Side-chain changes in an antibody Fv against a virion structural protein

The target is a low copy number virion structural protein from Bacillales, and the sequence used here may be just one domain of it.

Target sequence: MSGFAVSYVAGGRFDPPFMPTKRFPFIEGIRIEMSSSEPVVVHKYTVPQDAELISIAMAASRYYDTDYWGVKVNGKVLAKSIYTKDLPEGLYLMVVVPLKAGDEIELTYTNASQTGKAVWFNYQMLV

The site spans several strands and their neighboring loops, mixing valines, threonines and tyrosines with charged side chains. The binder is an antibody Fv.

Starting design: VH: QVQLVQSGAEVKKPGSSVKVSCKASGYTFTKYTISWVRQAPGQGLEWMGRINPKYGRTNYAQKFQGRVTITADKSTSTAYMELSSLRSEDTAVYYCARALVPYYATTGGLYWGQGTTVTVSS VL: QSVLTQPPSASGTPGQRVTISCSGSSSNIGTFDVNWYQQLPGTAPKLLIYDDDQRPRGVPDRFSGSKSGTSASLAISGLQSEDEADYYCAAFDVSSKAYVFGGGIKLTVL

A model of the two together, with the target as the first chain:
Amino acid sequence: MSGFAVSYVAGGRFDPPFMPTKRFPFIEGIRIEMSSSEPVVVHKYTVPQDAELISIAMAASRYYDTDYWGVKVNGKVLAKSIYTKDLPEGLYLMVVVPLKAGDEIELTYTNASQTGKAVWFNYQMLV
Amino acid sequence: QVQLVQSGAEVKKPGSSVKVSCKASGYTFTKYTISWVRQAPGQGLEWMGRINPKYGRTNYAQKFQGRVTITADKSTSTAYMELSSLRSEDTAVYYCARALVPYYATTGGLYWGQGTTVTVSS
Amino acid sequence: QSVLTQPPSASGTPGQRVTISCSGSSSNIGTFDVNWYQQLPGTAPKLLIYDDDQRPRGVPDRFSGSKSGTSASLAISGLQSEDEADYYCAAFDVSSKAYVFGGGIKLTVL
Repeated sequence: MSGFAVSYVAGGRFDPPFMPTKRFPFIEGIRIEMSSSEPVVVHKYTVPQDAELISIAMAASRYYDTDYWGVKVNGKVLAKSIYTKDLPEGLYLMVVVPLKAGDEIELTYTNASQTGKAVWFNYQMLV
Repeated sequence: QVQLVQSGAEVKKPGSSVKVSCKASGYTFTKYTISWVRQAPGQGLEWMGRINPKYGRTNYAQKFQGRVTITADKSTSTAYMELSSLRSEDTAVYYCARALVPYYATTGGLYWGQGTTVTVSS
Repeated sequence: QSVLTQPPSASGTPGQRVTISCSGSSSNIGTFDVNWYQQLPGTAPKLLIYDDDQRPRGVPDRFSGSKSGTSASLAISGLQSEDEADYYCAAFDVSSKAYVFGGGIKLTVL
């Protein structure tokens, strides 16, 4: 590899890991159903191929400001205590997270409101 | 200054109920969960349950399901724990504890009440 | 049987390092943060470590927490006589839908 140009434009960086190395989008959506009797639910996703995670989008059938979610990758905390609001939310990663096939993304949703709801998470990756 | 002040010691007969209060001050009552933890003489800590005072939602340990009722009164900033069908094994010190972070449901307590001794004897 | 397993006792001499263990599963320690509590005789428990390895304000840095897989450890370096107490690990357990304490460990300073 002959190298890559690094340039800075108004507070940005354009080199890895700020700039992804993969180009084809792959989105995996998950749906988590919970009842009022479930104070916490956990979902594990096994990454099917080498990828770069760029964002996680979140939506719910109901929103409560006491509820929050977090994400671990291979047991390491990526996001902690992201509270839900009254509209769809998520996070955009300024630094891409490199993933290998077989890596585990563990999502924890804390249903502190103890209400029945469905929540959706879309893992937005490049492959 | 965050403070949790509990009601005084109680002596109860088997089969009766006890209701322990936990008066909170120094913070916004509805922003933090309150847990109840007990400790029998010479024994370890035992989590009984918690309440989210904002919505009045509770979660109880399976051992106490059906015997414990945890409530909160927003107007007085007071949480209550009521334990029914008391037996001698329920003799313990009962603590209330406030969570470390607003709305956390999966964490233990940072601020603890002084404890309330409940003695169950015939 | 306790969901989180601790040995019933441990001992050490002043100035030494002691490590207190806590064993759980993927439904608790493997997923959720571990807290450690110190309880001196006749007093309410005191939060010693939160979020696996964080010290609240006022807790000396000779107390440290760590976690590996489904096991957690509390280390006390420079052991002092006032460290003689009961120590509890605790975490949320998703399978029982409850917060759980370990059985506790009595630390004796010889």

Numbering is sequential along each chain. Binder residues are labeled VH or VL, and residues without a chain label belong to the target. Every structure here, like every gain, loss or neutral result, is a computational estimate rather than a measurement. Each mutant is made from the best design so far and compared with it.

1. The first mutant models histidine in place of VH Tyr55, in CDR-H2, and the change appears to impair binding. The tyrosine lies against target Tyr64, Thr66 and Ser113 and hydrogen bonds to Asp65. With histidine, the complex cannot be placed reliably, so there are no new contacts to compare. The smaller ring may cover these loops less well, but that is an inference. The tyrosine stays.

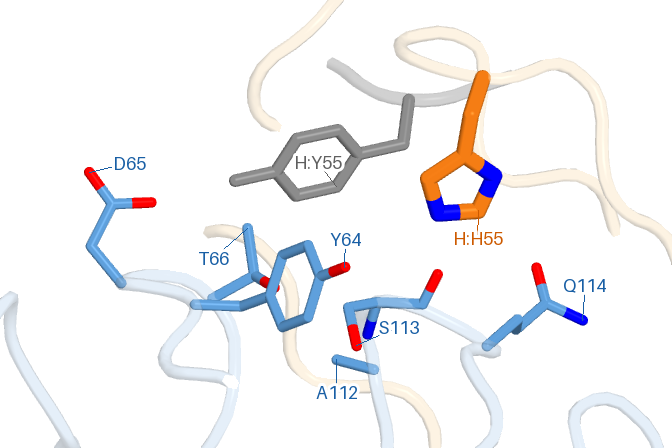
Histidine in place of VH Tyr55 near Tyr64, Asp65, Thr66 and Ser113, with the old side chain gray, the new one orange and target residues blue. Here and below, any dashes link polar atoms that lie close in one sampled model; the text counts only contacts that most of the models share.

2. With isoleucine in place of VH Ala105, in CDR-H3, predicted binding improves. The alanine touches target Ala112 and makes a backbone hydrogen bond to Tyr68. Isoleucine loses that bond but keeps the Ala112 contact and reaches Pro39 and Thr110. Burying more nonpolar surface probably outweighs the lost bond, and this mutant becomes the best design so far.

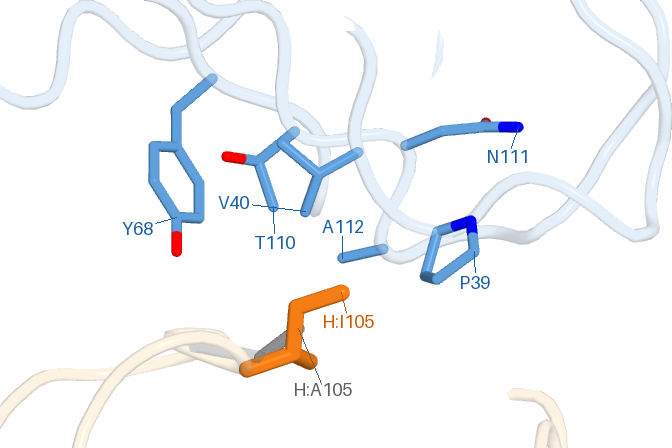
Isoleucine in place of VH Ala105, with target Pro39, Tyr68, Thr110 and Ala112.

3. Once isoleucine is introduced in place of VH Tyr104, the adjacent position, the modeled interaction weakens. The tyrosine rests against target Tyr68 and Ser81 and also hydrogen bonds to the serine. Isoleucine retains only the Tyr68 contact, presumably because it is shorter and has no polar group to offer Ser81. The change is dropped.

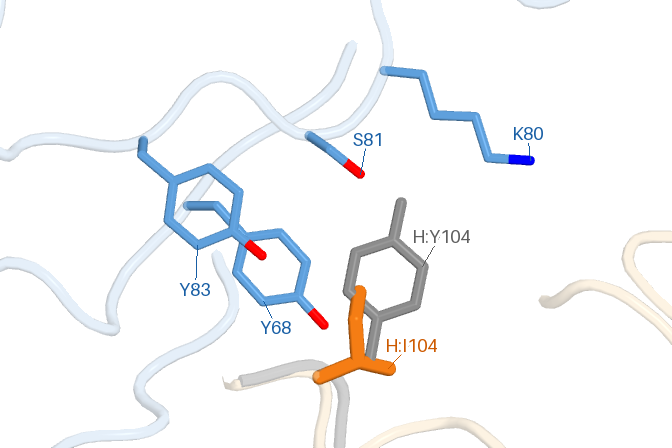
Isoleucine in place of VH Tyr104, with target Tyr68 and Ser81.

4. In silico, isoleucine in place of VL Asp51, in CDR-L2, should lower affinity for the target. The aspartate forms a salt bridge with target Lys80, as does VL Asp33. Isoleucine still lies against the lysine but cannot balance its charge, which is the likely cost. The aspartate is retained.

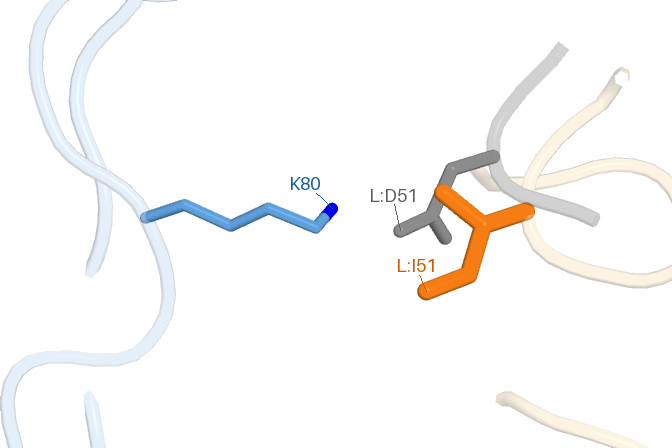
Isoleucine in place of VL Asp51, beside target Lys80.

5. A mutant combining tyrosine in place of VH Thr58, tryptophan in place of VL Asp51 and valine in place of VL Phe92 gives a predicted loss of affinity. At VH 58, in CDR-H2, the hydrogen bond to target Gln114 comes from the backbone and survives. The tryptophan replaces the Lys80 salt bridge with simple contact, and in CDR-L3 the valine fails to hold the contact that phenylalanine makes with target Val40. Either VL change could explain the result, though their effects are not separated here. None of the three is kept.

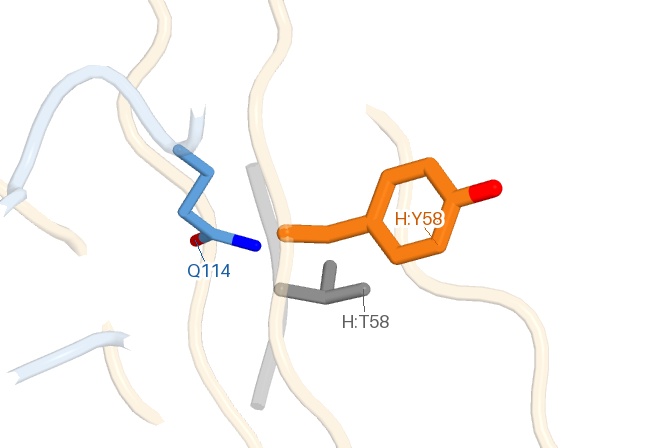
Tyrosine in place of VH Thr58, beside target Gln114.

6. What is modeled here is leucine in place of VL Val94, in CDR-L3, and it appears to enhance binding. The binder's valine only grazes target Val40 and Val42, whereas leucine, a carbon longer, settles against both. The extra reach seems to complete a hydrophobic contact on this strand. The leucine is carried forward alongside VH Ile105.

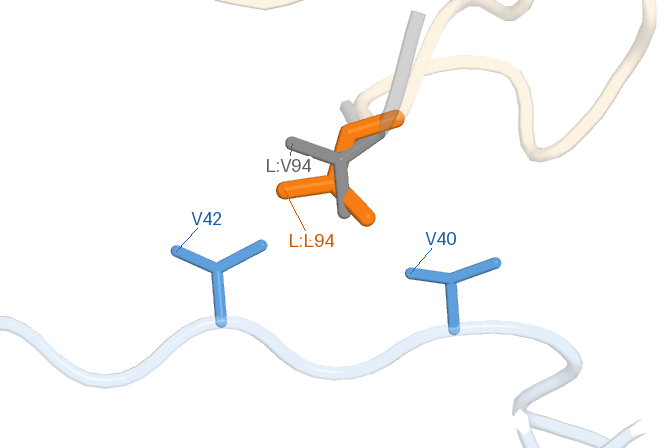
Leucine in place of VL Val94, with target Val40 and Val42.

7. For asparagine in place of VH Arg57, in CDR-H2, the prediction is that binding holds. The arginine lies along target Ser113 and Gln114 and hydrogen bonds to the Ser113 backbone. Asparagine stays against Gln114 and hydrogen bonds to it and to the backbone of Ala112. One polar arrangement seems about as good as the other, and the best design so far keeps its arginine.

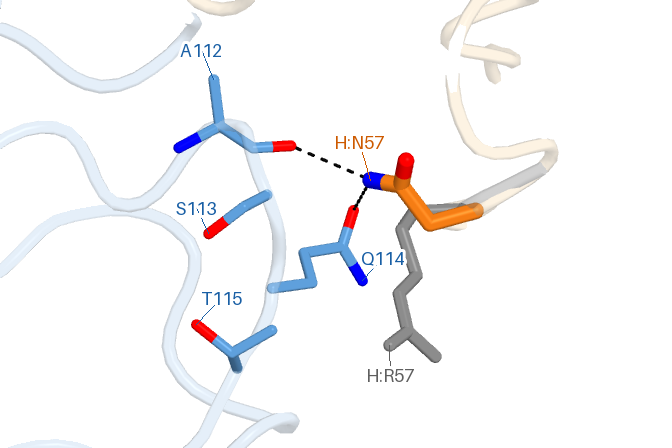
Asparagine in place of VH Arg57, with target Ala112, Ser113 and Gln114.

8. Once serine is put in place of VL Ala98, in CDR-L3, the computed interaction persists essentially unaltered. Neither residue makes a lasting contact with the target, so the added hydroxyl has no evident partner across the interface. The alanine remains.

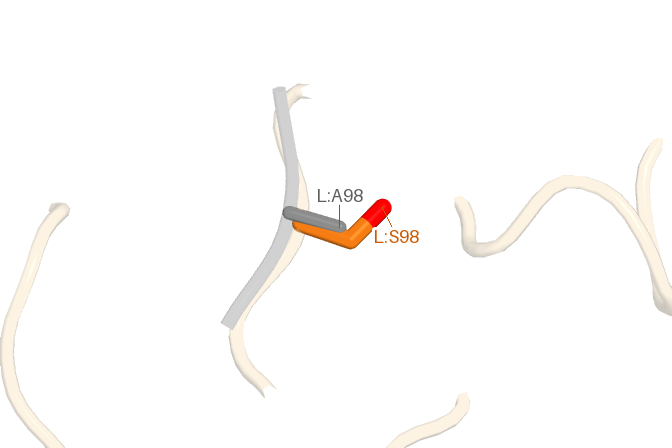
Serine in place of VL Ala98, with no target residue near enough to draw.

9. By calculation, glutamate in place of VH Pro102, in CDR-H3, should not appreciably alter affinity. Both residues hydrogen bond to target Tyr83 through their own backbone, which may be why such different side chains are tolerated. With no advantage to the glutamate, the proline stays.

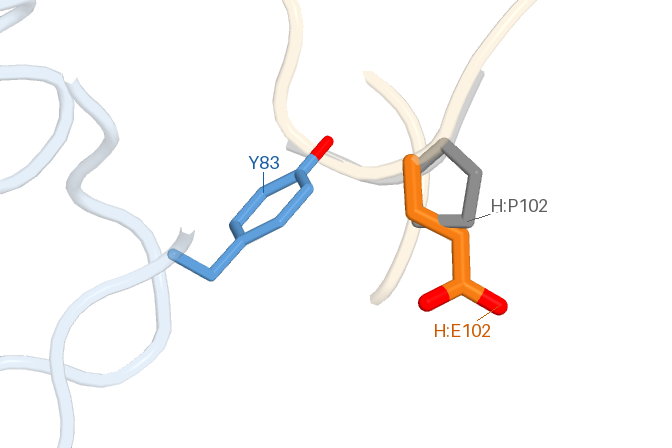
Glutamate in place of VH Pro102, beside target Tyr83.

10. The mutant with phenylalanine in place of VH Tyr103, also in CDR-H3, comes out about level in predicted affinity. Either ring sits against target Thr66 and Tyr83, suggesting that the ring does the work and the hydroxyl adds little. The tyrosine is retained.

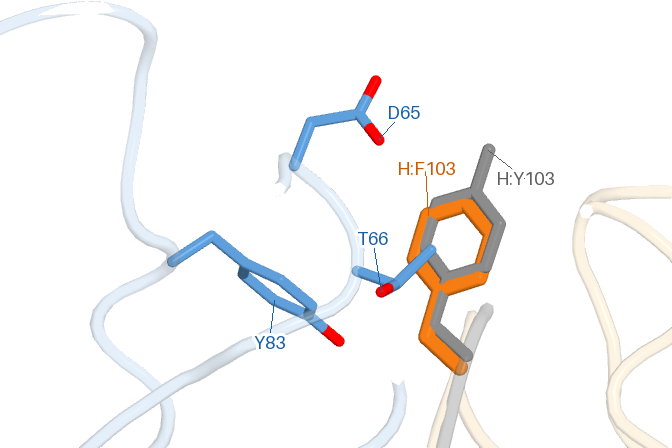
Phenylalanine in place of VH Tyr103, with target Asp65, Thr66 and Tyr83.

11. This mutant models valine in place of VL Asp51, and binding appears to suffer. The salt bridge to target Lys80 again gives way to an uncharged contact. Isoleucine, tryptophan and valine all touch the lysine, so the missing ingredient is probably negative charge rather than a particular size. The aspartate stays.

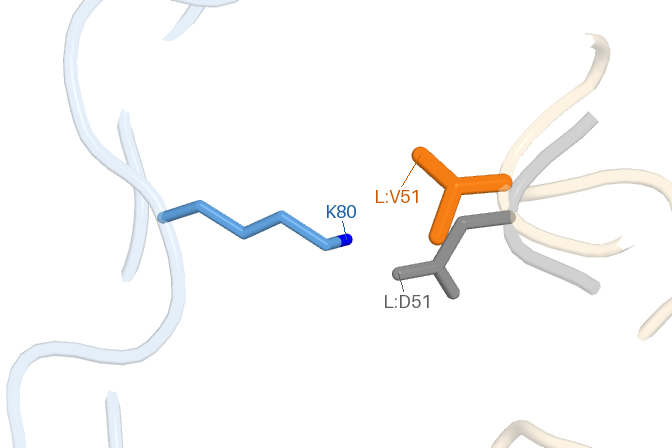
Valine in place of VL Asp51, beside target Lys80.

12. With leucine in place of VH Tyr55, leucine in place of VH Tyr103 and asparagine in place of VH Thr106, predicted binding worsens sharply. Beforehand, the two tyrosines together cover target Tyr64, Thr66, Tyr83 and Ser113, while the CDR-H3 threonine only brushes Val40, Tyr68 and Thr110. The mutant yields no trustworthy arrangement of the complex, so its contacts cannot be read. Removing both rings around Thr66 is a plausible cause, but no single change can be blamed. All three are discarded.

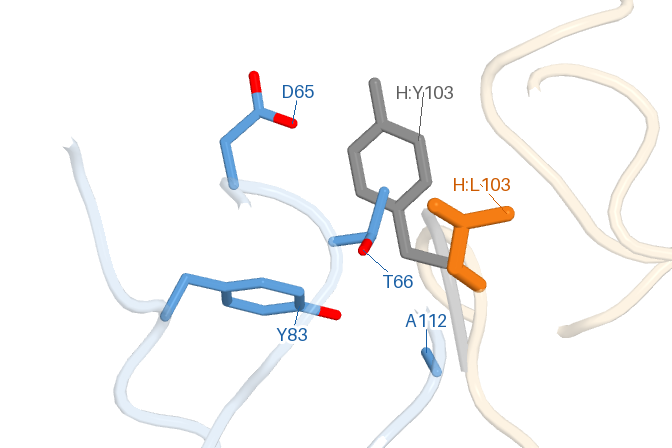
Leucine in place of VH Tyr103, with target Asp65, Thr66, Tyr83 and Ala112.

13. Once leucine is introduced in place of VH Asn52, in CDR-H2, the modeled interaction strengthens. The asparagine hydrogen bonds to the backbone of target Ala112. Leucine gives that up and fits against Ala112 and Thr66, each of which has a methyl group to offer. As at VH 105, nonpolar contact near Ala112 seems worth more than the hydrogen bond it replaces. This mutant is now the best design so far.

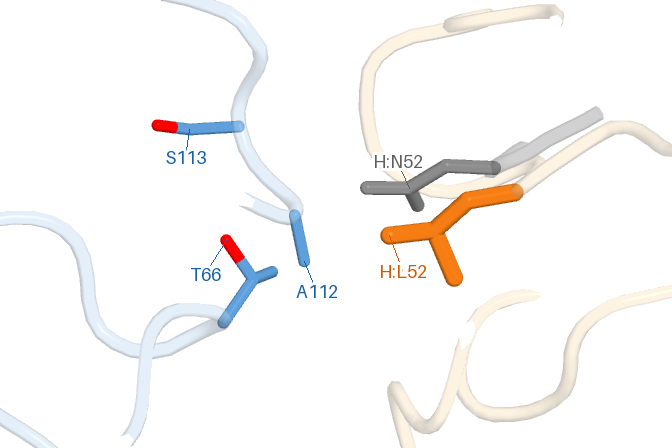
Leucine in place of VH Asn52, with target Thr66, Ala112 and Ser113.

14. In silico, valine in place of VH Leu52, methionine in place of VH Val101 and tyrosine in place of VL Lys97 should together raise affinity. At VH 52, valine loses the Thr66 contact and only skims Ala112. At VH 101, in CDR-H3, methionine is as marginal against target Tyr83 as the residue it replaces. In CDR-L3, the lysine touches target Pro39 and hydrogen bonds to the Ser37 backbone, whereas the tyrosine drops that bond and lies across Glu38 and Pro39. Elsewhere, VH Lys54 gains contact with Thr66 and VH Tyr103 with Asp65, while VH Tyr55 leaves Ser113. The new ring or these small shifts may account for the gain, but no change is tested alone. All three are carried forward.

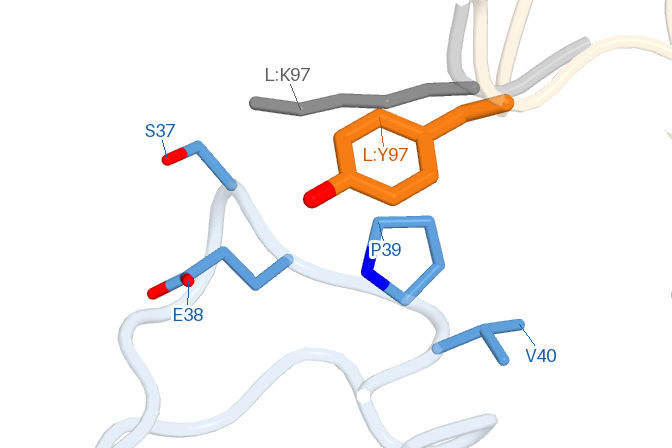
Tyrosine in place of VL Lys97, with target Ser37, Glu38 and Pro39.

15. The mutant with asparagine in place of VH Tyr103 shows a predicted loss of affinity. The tyrosine spans target Asp65, Thr66 and Tyr83, while asparagine reaches only Thr66. VH Tyr55 regains its Ser113 contact, evidently without making up the difference. Taken with the neutral phenylalanine, this suggests that the position needs a broad aromatic surface. The tyrosine stays.

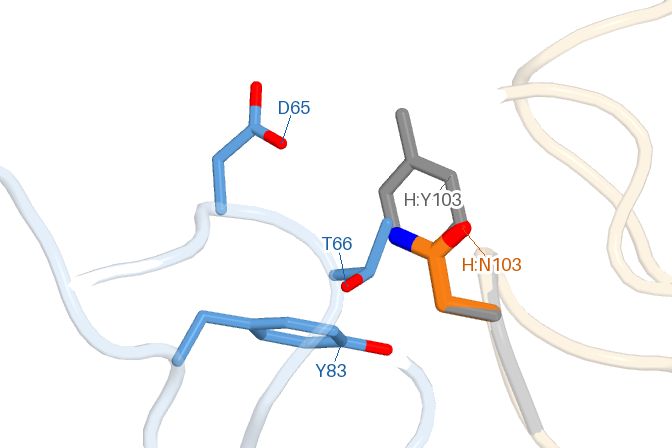
Asparagine in place of VH Tyr103, with target Asp65, Thr66 and Tyr83.

The best design overall is mutant 14, which differs from the start by VH Val52, VH Met101, VH Ile105, VL Leu94 and VL Tyr97. It is predicted to bind far better than the starting design, and its interface is modeled with confidence.

Final design: VH: QVQLVQSGAEVKKPGSSVKVSCKASGYTFTKYTISWVRQAPGQGLEWMGRIVPKYGRTNYAQKFQGRVTITADKSTSTAYMELSSLRSEDTAVYYCARALMPYYITTGGLYWGQGTTVTVSS VL: QSVLTQPPSASGTPGQRVTISCSGSSSNIGTFDVNWYQQLPGTAPKLLIYDDDQRPRGVPDRFSGSKSGTSASLAISGLQSEDEADYYCAAFDLSSYAYVFGGGIKLTVL

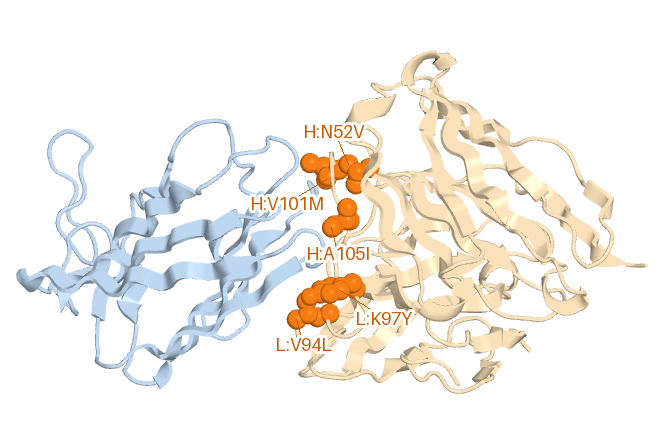
The whole final complex, with the target pale blue, the binder pale orange and the side chains that differ from the start as orange spheres.

Against this target, the predictions favor aliphatic side chains long enough to reach its small nonpolar patches: isoleucine at VH 105 against Pro39, Thr110 and Ala112, and leucine at VL 94 against Val40 and Val42. At VH 52, leucine is preferred to asparagine. Valine there, methionine at VH 101 and tyrosine at VL 97 are supported only as a set.

They also favor aromatic rings over the surface formed by target Tyr64, Thr66, Tyr68, Ser81 and Tyr83, with tyrosine at VH 55 and VH 104 and either tyrosine or phenylalanine at VH 103. Opposite target Lys80, they favor keeping aspartate at VL 51. There appears to be more freedom at VH 57, where another polar residue finds its own hydrogen bonds, at VH 102, which binds through its backbone, and at VL 98, which makes no lasting contact. The changes to avoid are smaller side chains in place of those three VH tyrosines and nonpolar ones in place of VL Asp51.